# Reshaping an antibody against a Chlorobium metal-handling protein

The binder covers a patch of helix and loop on a heavy metal transport/detoxification protein from Chlorobium, where glutamates lie beside a tyrosine and hydrophobic side chains. All structures and binding outcomes here are computed, not measured.

Target: MQKEFVVTGMRCSSCENLVKEALEELYGVEEVRVSHSEGVVAVSYEPSMVSSAAMIAVIEEQGFKVVS

Starting antibody Fv: VH: QVQLLESGGKLVKPGGSLRLSCAASGFTIRHKAMIWIRQAPGKGLEWISYIGSSDSDIIYADSLMGRFTISRDNAKNSLYLQMNSLRTEDTAVYYCARAQKVLLSPTISVQMIAHWGQGTLVTVSS VL: DIVMTQSPLSLPVTPGEPASISCRSSQSLLAYEDDNALEWYLQKPGQSPQLLIYLASKRASGVPDRFSGSGSGTDFTLKISRVEAEDAGVYYCMQSLQKPHTFGGGTKVEIK

Co-folded model of the target and the binder:
Amino acid sequence: MQKEFVVTGMRCSSCENLVKEALEELYGVEEVRVSHSEGVVAVSYEPSMVSSAAMIAVIEEQGFKVVS
Amino acid sequence: QVQLLESGGKLVKPGGSLRLSCAASGFTIRHKAMIWIRQAPGKGLEWISYIGSSDSDIIYADSLMGRFTISRDNAKNSLYLQMNSLRTEDTAVYYCARAQKVLLSPTISVQMIAHWGQGTLVTVSS
Amino acid sequence: DIVMTQSPLSLPVTPGEPASISCRSSQSLLAYEDDNALEWYLQKPGQSPQLLIYLASKRASGVPDRFSGSGSGTDFTLKISRVEAEDAGVYYCMQSLQKPHTFGGGTKVEIK
């Protein structure tokens, strides 16, 4: 299953790595693509293993804000 | 594909030292929770060492008595276990492993061992 | 440390029949609400272990639905509804409530 999050506050490629690495810690997350210039986090995941709420919590723990 | 390949296991005399390596592929080891687990011949599994997402988040099993050190090298994408003052009871297959977590709440999570390497045999004998 | 106790030590099973493995912890594994920090691993002959069950009852990726986990608190059970030859190996429970994580002694499942 795929989900795209709109995220504010990412300012550089280092922010992309922080978000990607943190999401990769979640069991059930398969692929992560992050673009700070587009303000987007795209995740392929197994919905029976990880929820959108868990992924949002991980993104926001890095200091960024999920707006949709 | 996530793969973990341990190396460096060999025959060592009691009191000796040995460094095990674990090469990671299919993911970057930086900021990932990583574990060493060992299994003595014909025996069960023992969780022995952990390094968390922060390099300061390090835990050892008490059975090691301070003789082992876990570390990682992000440039080589590798995990290490430095083993000193080796004893015959340290004889085991040593597994490198990657932990992943499940969030139960925004502040509570549980970690499980999601990926295991193939193991490397350390034999400590006179 | 939390002590994990498994029974039986050895479990011979006829193919097609059910198997049941018990795991007990020296203290409650309840982590949050109804979630218990208990995992099951299978080590097939000559292989490294693999994750079967997490949070006591959830199947890991790719694990067939003939495997089911149950239990709460200190008593946990792994069931295989119809054992197949490929299920042979040693089954370990592990508590993930606190570090160091600790394993049960293992249950060897043998195909008769």

H: and L: mark the binder's heavy and light chains, each numbered sequentially; unprefixed residues belong to the target. Each candidate is built from, and compared with, the incumbent, the best design so far.

## H:R98Y and L:Y54V

Problem: H:R98, in CDR-H3, hydrogen-bonds to the E24 backbone, and framework residue L:Y54 rests against Y27. Does this candidate gain or lose predicted affinity?

Solution: It gains predicted affinity and becomes the incumbent. Both replacements preserve those contacts, while H:T28 now reaches E21 and E24. The benefit may come from the loops settling differently.

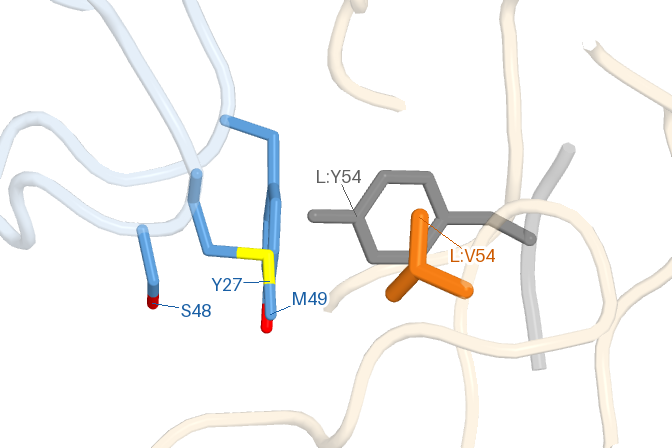
L:Y54V near Y27, S48 and M49, with the old side chain gray, the new one orange and target residues blue. The close-ups each come from a single predicted structure, whose polar contacts are dashed; the description keeps to bonds found in a majority of the models.

## H:T28P and H:Y98F

Problem: H:T28, in CDR-H1, touches E21 and bonds through its backbone to E24; H:Y98 bonds to the E24 backbone. Does predicted binding drop?

Solution: Yes, it drops, and the incumbent stays. Proline still touches E21, but both hydrogen bonds disappear, plausibly because proline lacks a backbone NH and phenylalanine a hydroxyl.

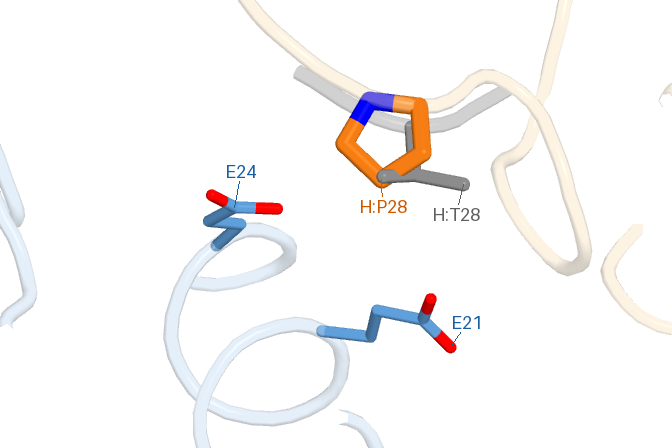
H:T28P beside E21 and E24.

## H:R30G and H:Y98T

Problem: H:R30, in CDR-H1, forms a salt bridge with E21, and H:Y98 bonds to E24. What do these changes do to modelled binding?

Solution: They impair modelled binding severely and are discarded. Neither new residue holds a steady contact, and H:T28 lets go too. Glycine and threonine are probably too short to reach the helix.

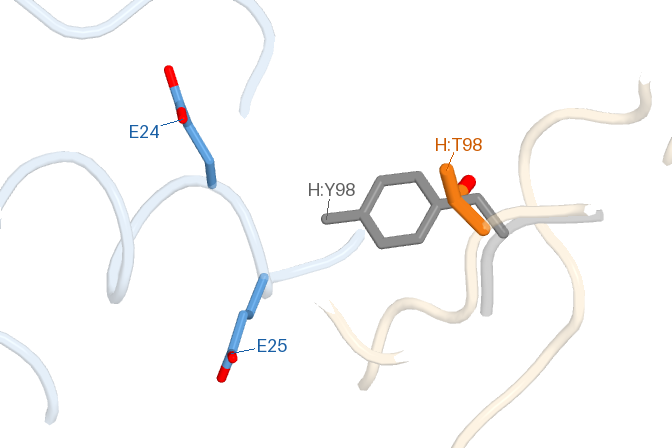
H:Y98T near E24 and E25.

## H:K101I and H:L103I

Problem: In CDR-H3, H:K101 makes a salt bridge with E25 and backbone-to-backbone bonds with E25 and Y27; H:L103 lies against L26 and A54. Is predicted affinity gained or lost?

Solution: Predicted affinity is gained, and both changes carry forward. H:I101 gives up the salt bridge, keeps the backbone bonds and adds contact with L26, while H:I103 retains leucine's partners. Covering hydrophobic surface may be worth more here than pairing charges.

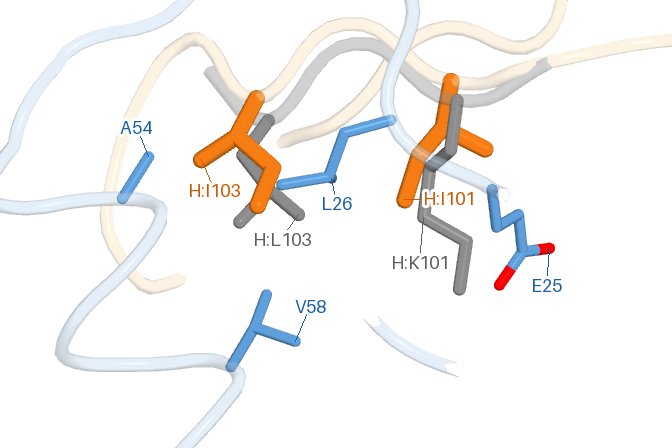
H:K101I and H:L103I beside E25, L26, A54 and V58.

## H:Y98R and H:Q100K

Problem: Both old CDR-H3 residues bond to the E24 backbone, and H:Q100 also touches E25, L26 and Y27. Does computed binding fall?

Solution: Yes, it falls, so the incumbent stands. H:R98 keeps its bond and adds a salt bridge with E25, but H:K100 loses E24 and L26, and H:T28 disengages. The extra charge apparently cannot offset the looser fit.

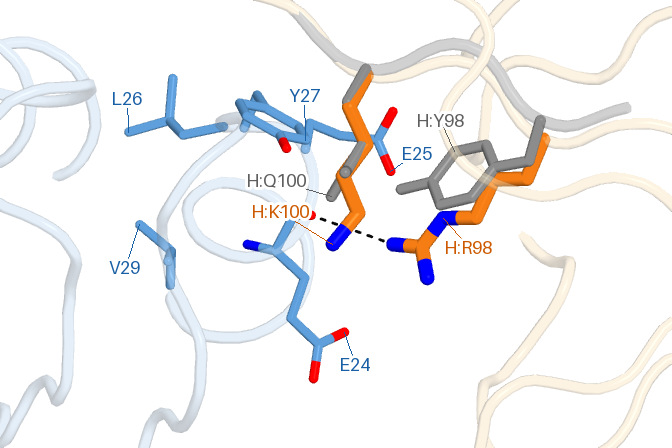
H:Q100K and H:Y98R near E24, E25, L26 and Y27.

## H:F27Y and H:I101E

Problem: H:F27, in CDR-H1, grazes E24; H:I101 nestles against E25 and L26. How do these changes affect predicted binding?

Solution: They weaken predicted binding greatly and are dropped. H:Y27 makes no lasting contact, and H:E101 keeps only the backbone bonds. A carboxylate beside E25 is likely repelled.

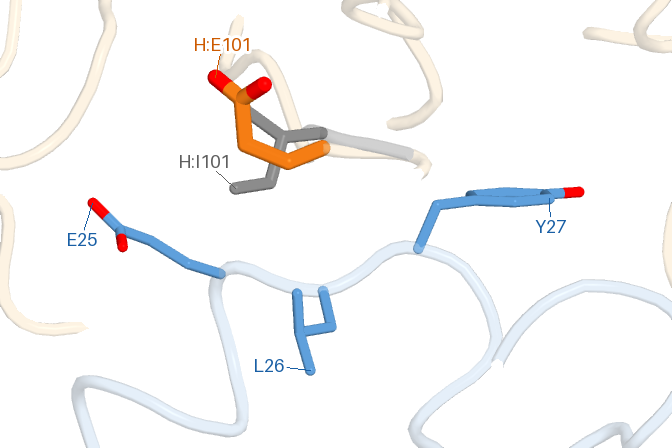
H:I101E beside E25, L26 and Y27.

## H:K32L and L:K58T

Problem: H:K32, in CDR-H1, lies along E24 and E25, pairing its charge with E24; L:K58, in CDR-L2, touches M49. Does the candidate gain or lose expected affinity?

Solution: It loses much of its expected affinity and is set aside. No reliable binding arrangement emerges, so its contacts are unknown. Removing positive charge facing the glutamates is one possible cause.

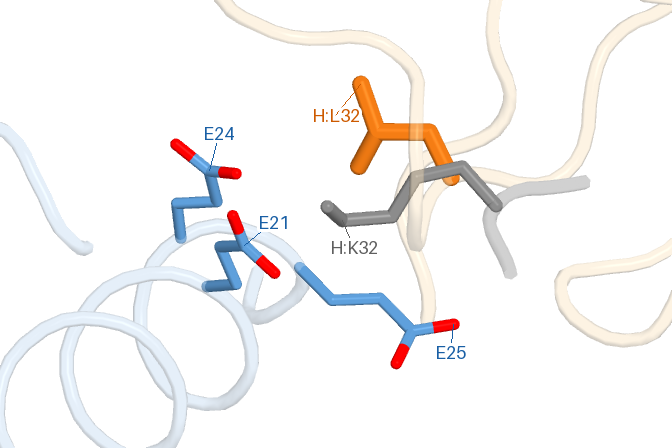
H:K32L laid onto the earlier design's pose, near E21, E24 and E25.

## H:K32R and H:I101H

Problem: H:K32 forms its salt bridge with E24, and H:I101 covers E25 and L26. Does modelled binding decline?

Solution: Yes, it declines steeply, and the incumbent remains. Arginine preserves the salt bridge, and histidine even adds a bond to the E25 backbone. H:T28 loses its hold, but the contacts hardly explain so large a fall.

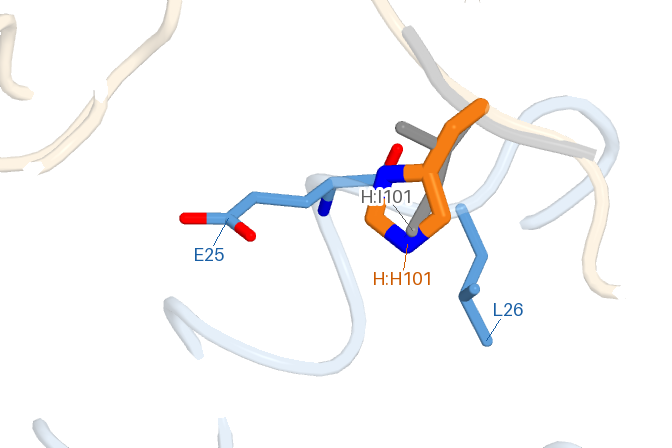
H:I101H beside E25 and L26.

## H:I103F and L:V54Q

Problem: H:I103 sits against L26 and A54, and L:V54 against Y27 and M49. What happens to predicted binding?

Solution: Predicted binding suffers badly, and neither change is kept. The antibody cannot be placed with confidence. Phenylalanine may be too bulky for its niche, or glutamine poorly suited to its hydrophobic neighbours.

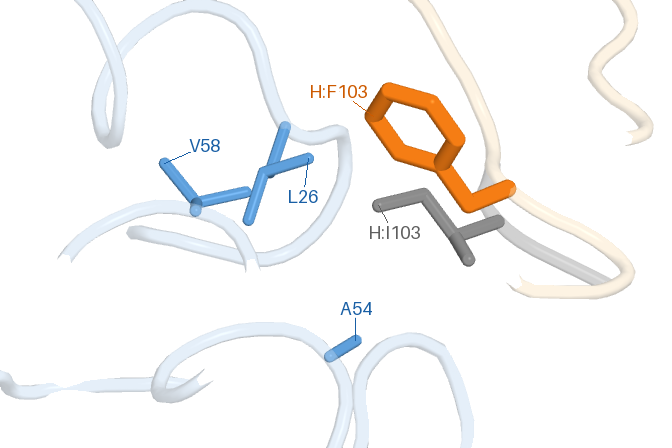
H:I103F laid onto the earlier design's pose, near L26, A54 and V58.

## H:Q100Y and L:A60I

Problem: H:Q100 bonds to the E24 backbone and lies along E25, L26 and Y27; L:A60, in CDR-L2, just brushes Y27. Is computed affinity gained or lost?

Solution: Computed affinity falls sharply, leaving the incumbent in place. The predicted complex is too uncertain to read. Both replacements are larger, so crowding around Y27 is a reasonable guess.

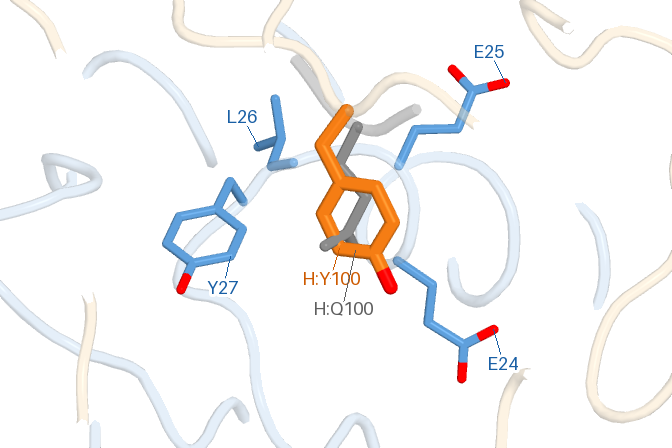
H:Q100Y near E24, E25, L26 and Y27.

## H:M112V and L:S61I

Problem: H:M112, in CDR-H3, leans on Y27, which L:S61 in CDR-L2 only skims. Does predicted binding drop?

Solution: No, it climbs, making this the incumbent. H:V112 keeps the Y27 contact, while L:I61 bonds through its backbone to Y27 and spreads over Y27, G28 and E46. Fuller coverage of these loops may outweigh contacts lost from H:T28 and H:K32, though neither change is tested alone.

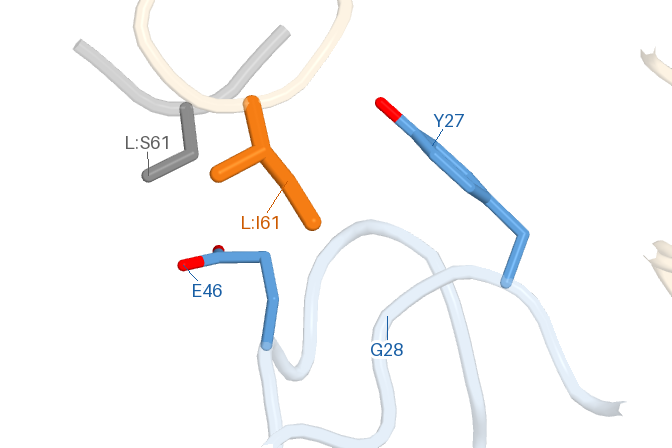
L:S61I beside Y27, G28 and E46.

## H:A33K and H:Q100L

Problem: H:A33, in CDR-H1, has no steady partner; H:Q100 bonds to the E24 backbone and touches E25 and Y27. What do these changes do to modelled binding?

Solution: They leave modelled binding about unchanged and are not adopted. H:K33 gains a salt bridge with E25; H:L100 touches E25 and Y27 but cannot make glutamine's hydrogen bond. Gains and losses may cancel, or both may be small.

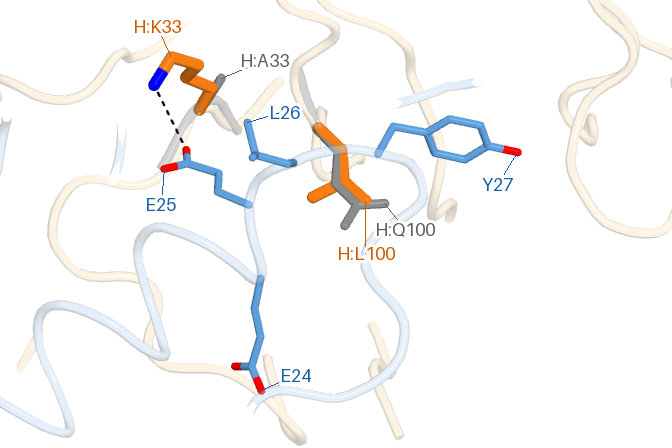
H:Q100L and H:A33K near E24, E25, L26 and Y27.

## H:A33K and H:Y98R

Problem: H:A33 stands clear of the target, and H:Y98 now only brushes E24 and E25. Does the candidate gain or lose predicted affinity?

Solution: Neither; predicted affinity is roughly conserved, and the incumbent stays. H:K33 pairs with E25 and H:R98 bonds to the E24 backbone, but H:K32 and H:I101 lose side-chain contact with E25. Exposed polar contacts may add little because water competes for them.

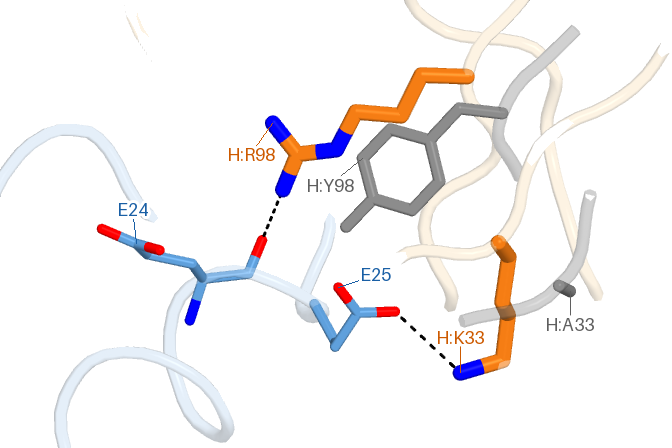
H:Y98R and H:A33K near E24 and E25.

## H:A33K and L:I61K

Problem: H:A33 lacks a partner, while L:I61 covers Y27, G28 and E46. Does computed binding fall?

Solution: No, it holds about steady, and the incumbent is retained. H:K33 again pairs with E25, while L:K61 keeps only the backbone bond to Y27. Either the salt bridge compensates or isoleucine's wider coverage is dispensable.

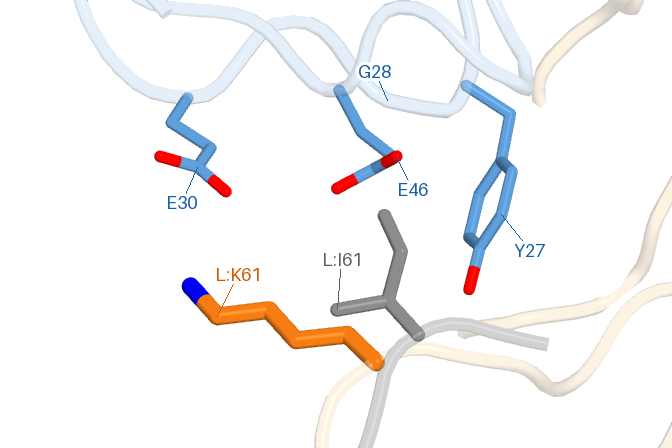
L:I61K near Y27, G28, E30 and E46.

## H:T28N and H:Q100L

Problem: H:T28 now hydrogen-bonds to E21, and H:Q100 to the E24 backbone. How do these changes affect predicted binding?

Solution: Predicted binding is much the same, so the incumbent stands. H:N28 scarcely reaches E21, and H:L100 keeps contact with E25 and Y27 without the bond. Neither hydrogen bond appears essential.

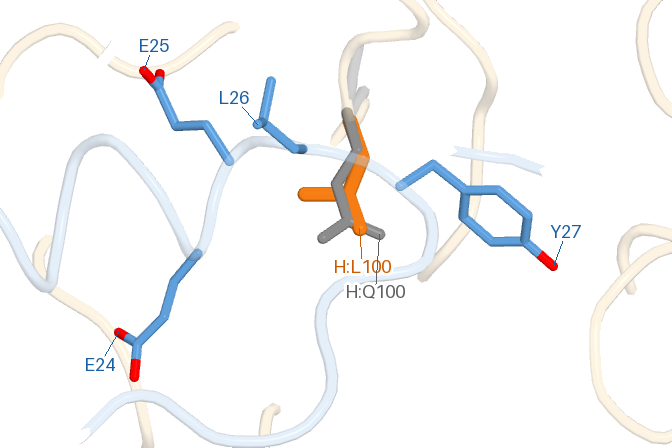
H:Q100L beside E24, E25, L26 and Y27.

## H:I101K and L:V54Y

Problem: H:I101 covers E25 and L26, and L:V54 touches M49. Does restoring the starting residues gain or lose predicted affinity?

Solution: It loses predicted affinity, and both reversions are discarded. H:K101 regains the E25 salt bridge but leaves L26, while L:Y54 meets Y27 in place of M49. Hydrophobic fit again seems to count for more than charge pairing.

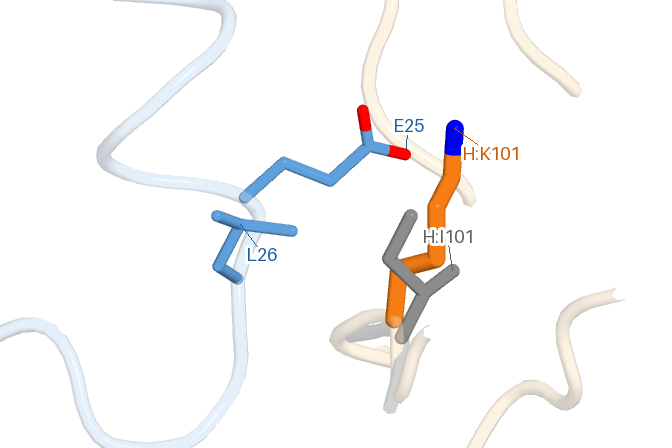
H:I101K beside E25 and L26.

## What the target wants

The best design carries H:R98Y, H:K101I, H:L103I, H:M112V, L:Y54V and L:S61I. It is predicted to bind far better than the start, with a confidently modelled interface.

Final design: VH: QVQLLESGGKLVKPGGSLRLSCAASGFTIRHKAMIWIRQAPGKGLEWISYIGSSDSDIIYADSLMGRFTISRDNAKNSLYLQMNSLRTEDTAVYYCAYAQIVILSPTISVQVIAHWGQGTLVTVSS VL: DIVMTQSPLSLPVTPGEPASISCRSSQSLLAYEDDNALEWYLQKPGQSPQLLIVLASKRAIGVPDRFSGSGSGTDFTLKISRVEAEDAGVYYCMQSLQKPHTFGGGTKVEIK

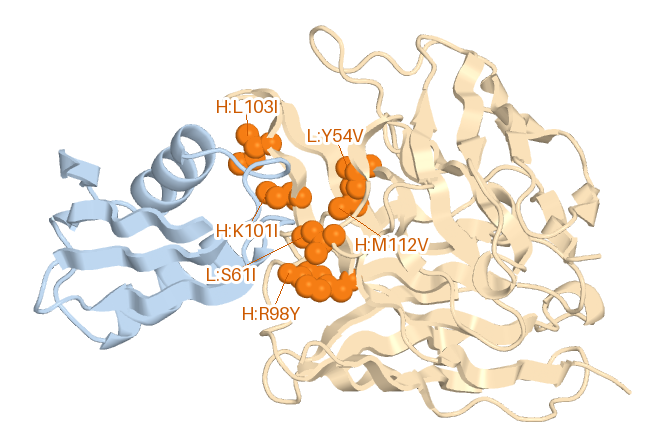
The final complex, with the target pale blue, the binder pale orange and side chains that differ from the start as orange spheres.

Changes came in pairs, so single-position preferences are inferences. The predictions favor compact hydrophobic side chains around L26, Y27 and M49. H:I101 pairs its backbone with E25 and Y27 while covering L26, and H:I103 meets L26 and A54. H:V102, H:V112, H:A114 and L:L51 surround Y27, and L:V54 touches M49. L:I61 supplies a backbone bond to Y27, which lysine can also make.

Along the acidic helix, the predictions favor keeping H:K32 and a long hydrogen-bond donor, tyrosine or arginine, at H:98. Glutamine or leucine suits H:100. Extra salt bridges to E25 bring no clear predicted gain.

The modelled results argue against charged residues or histidine at H:101, aromatic bulk at H:100 or H:103, lysine at H:100, proline at H:28, and shortening H:30 and H:98 together.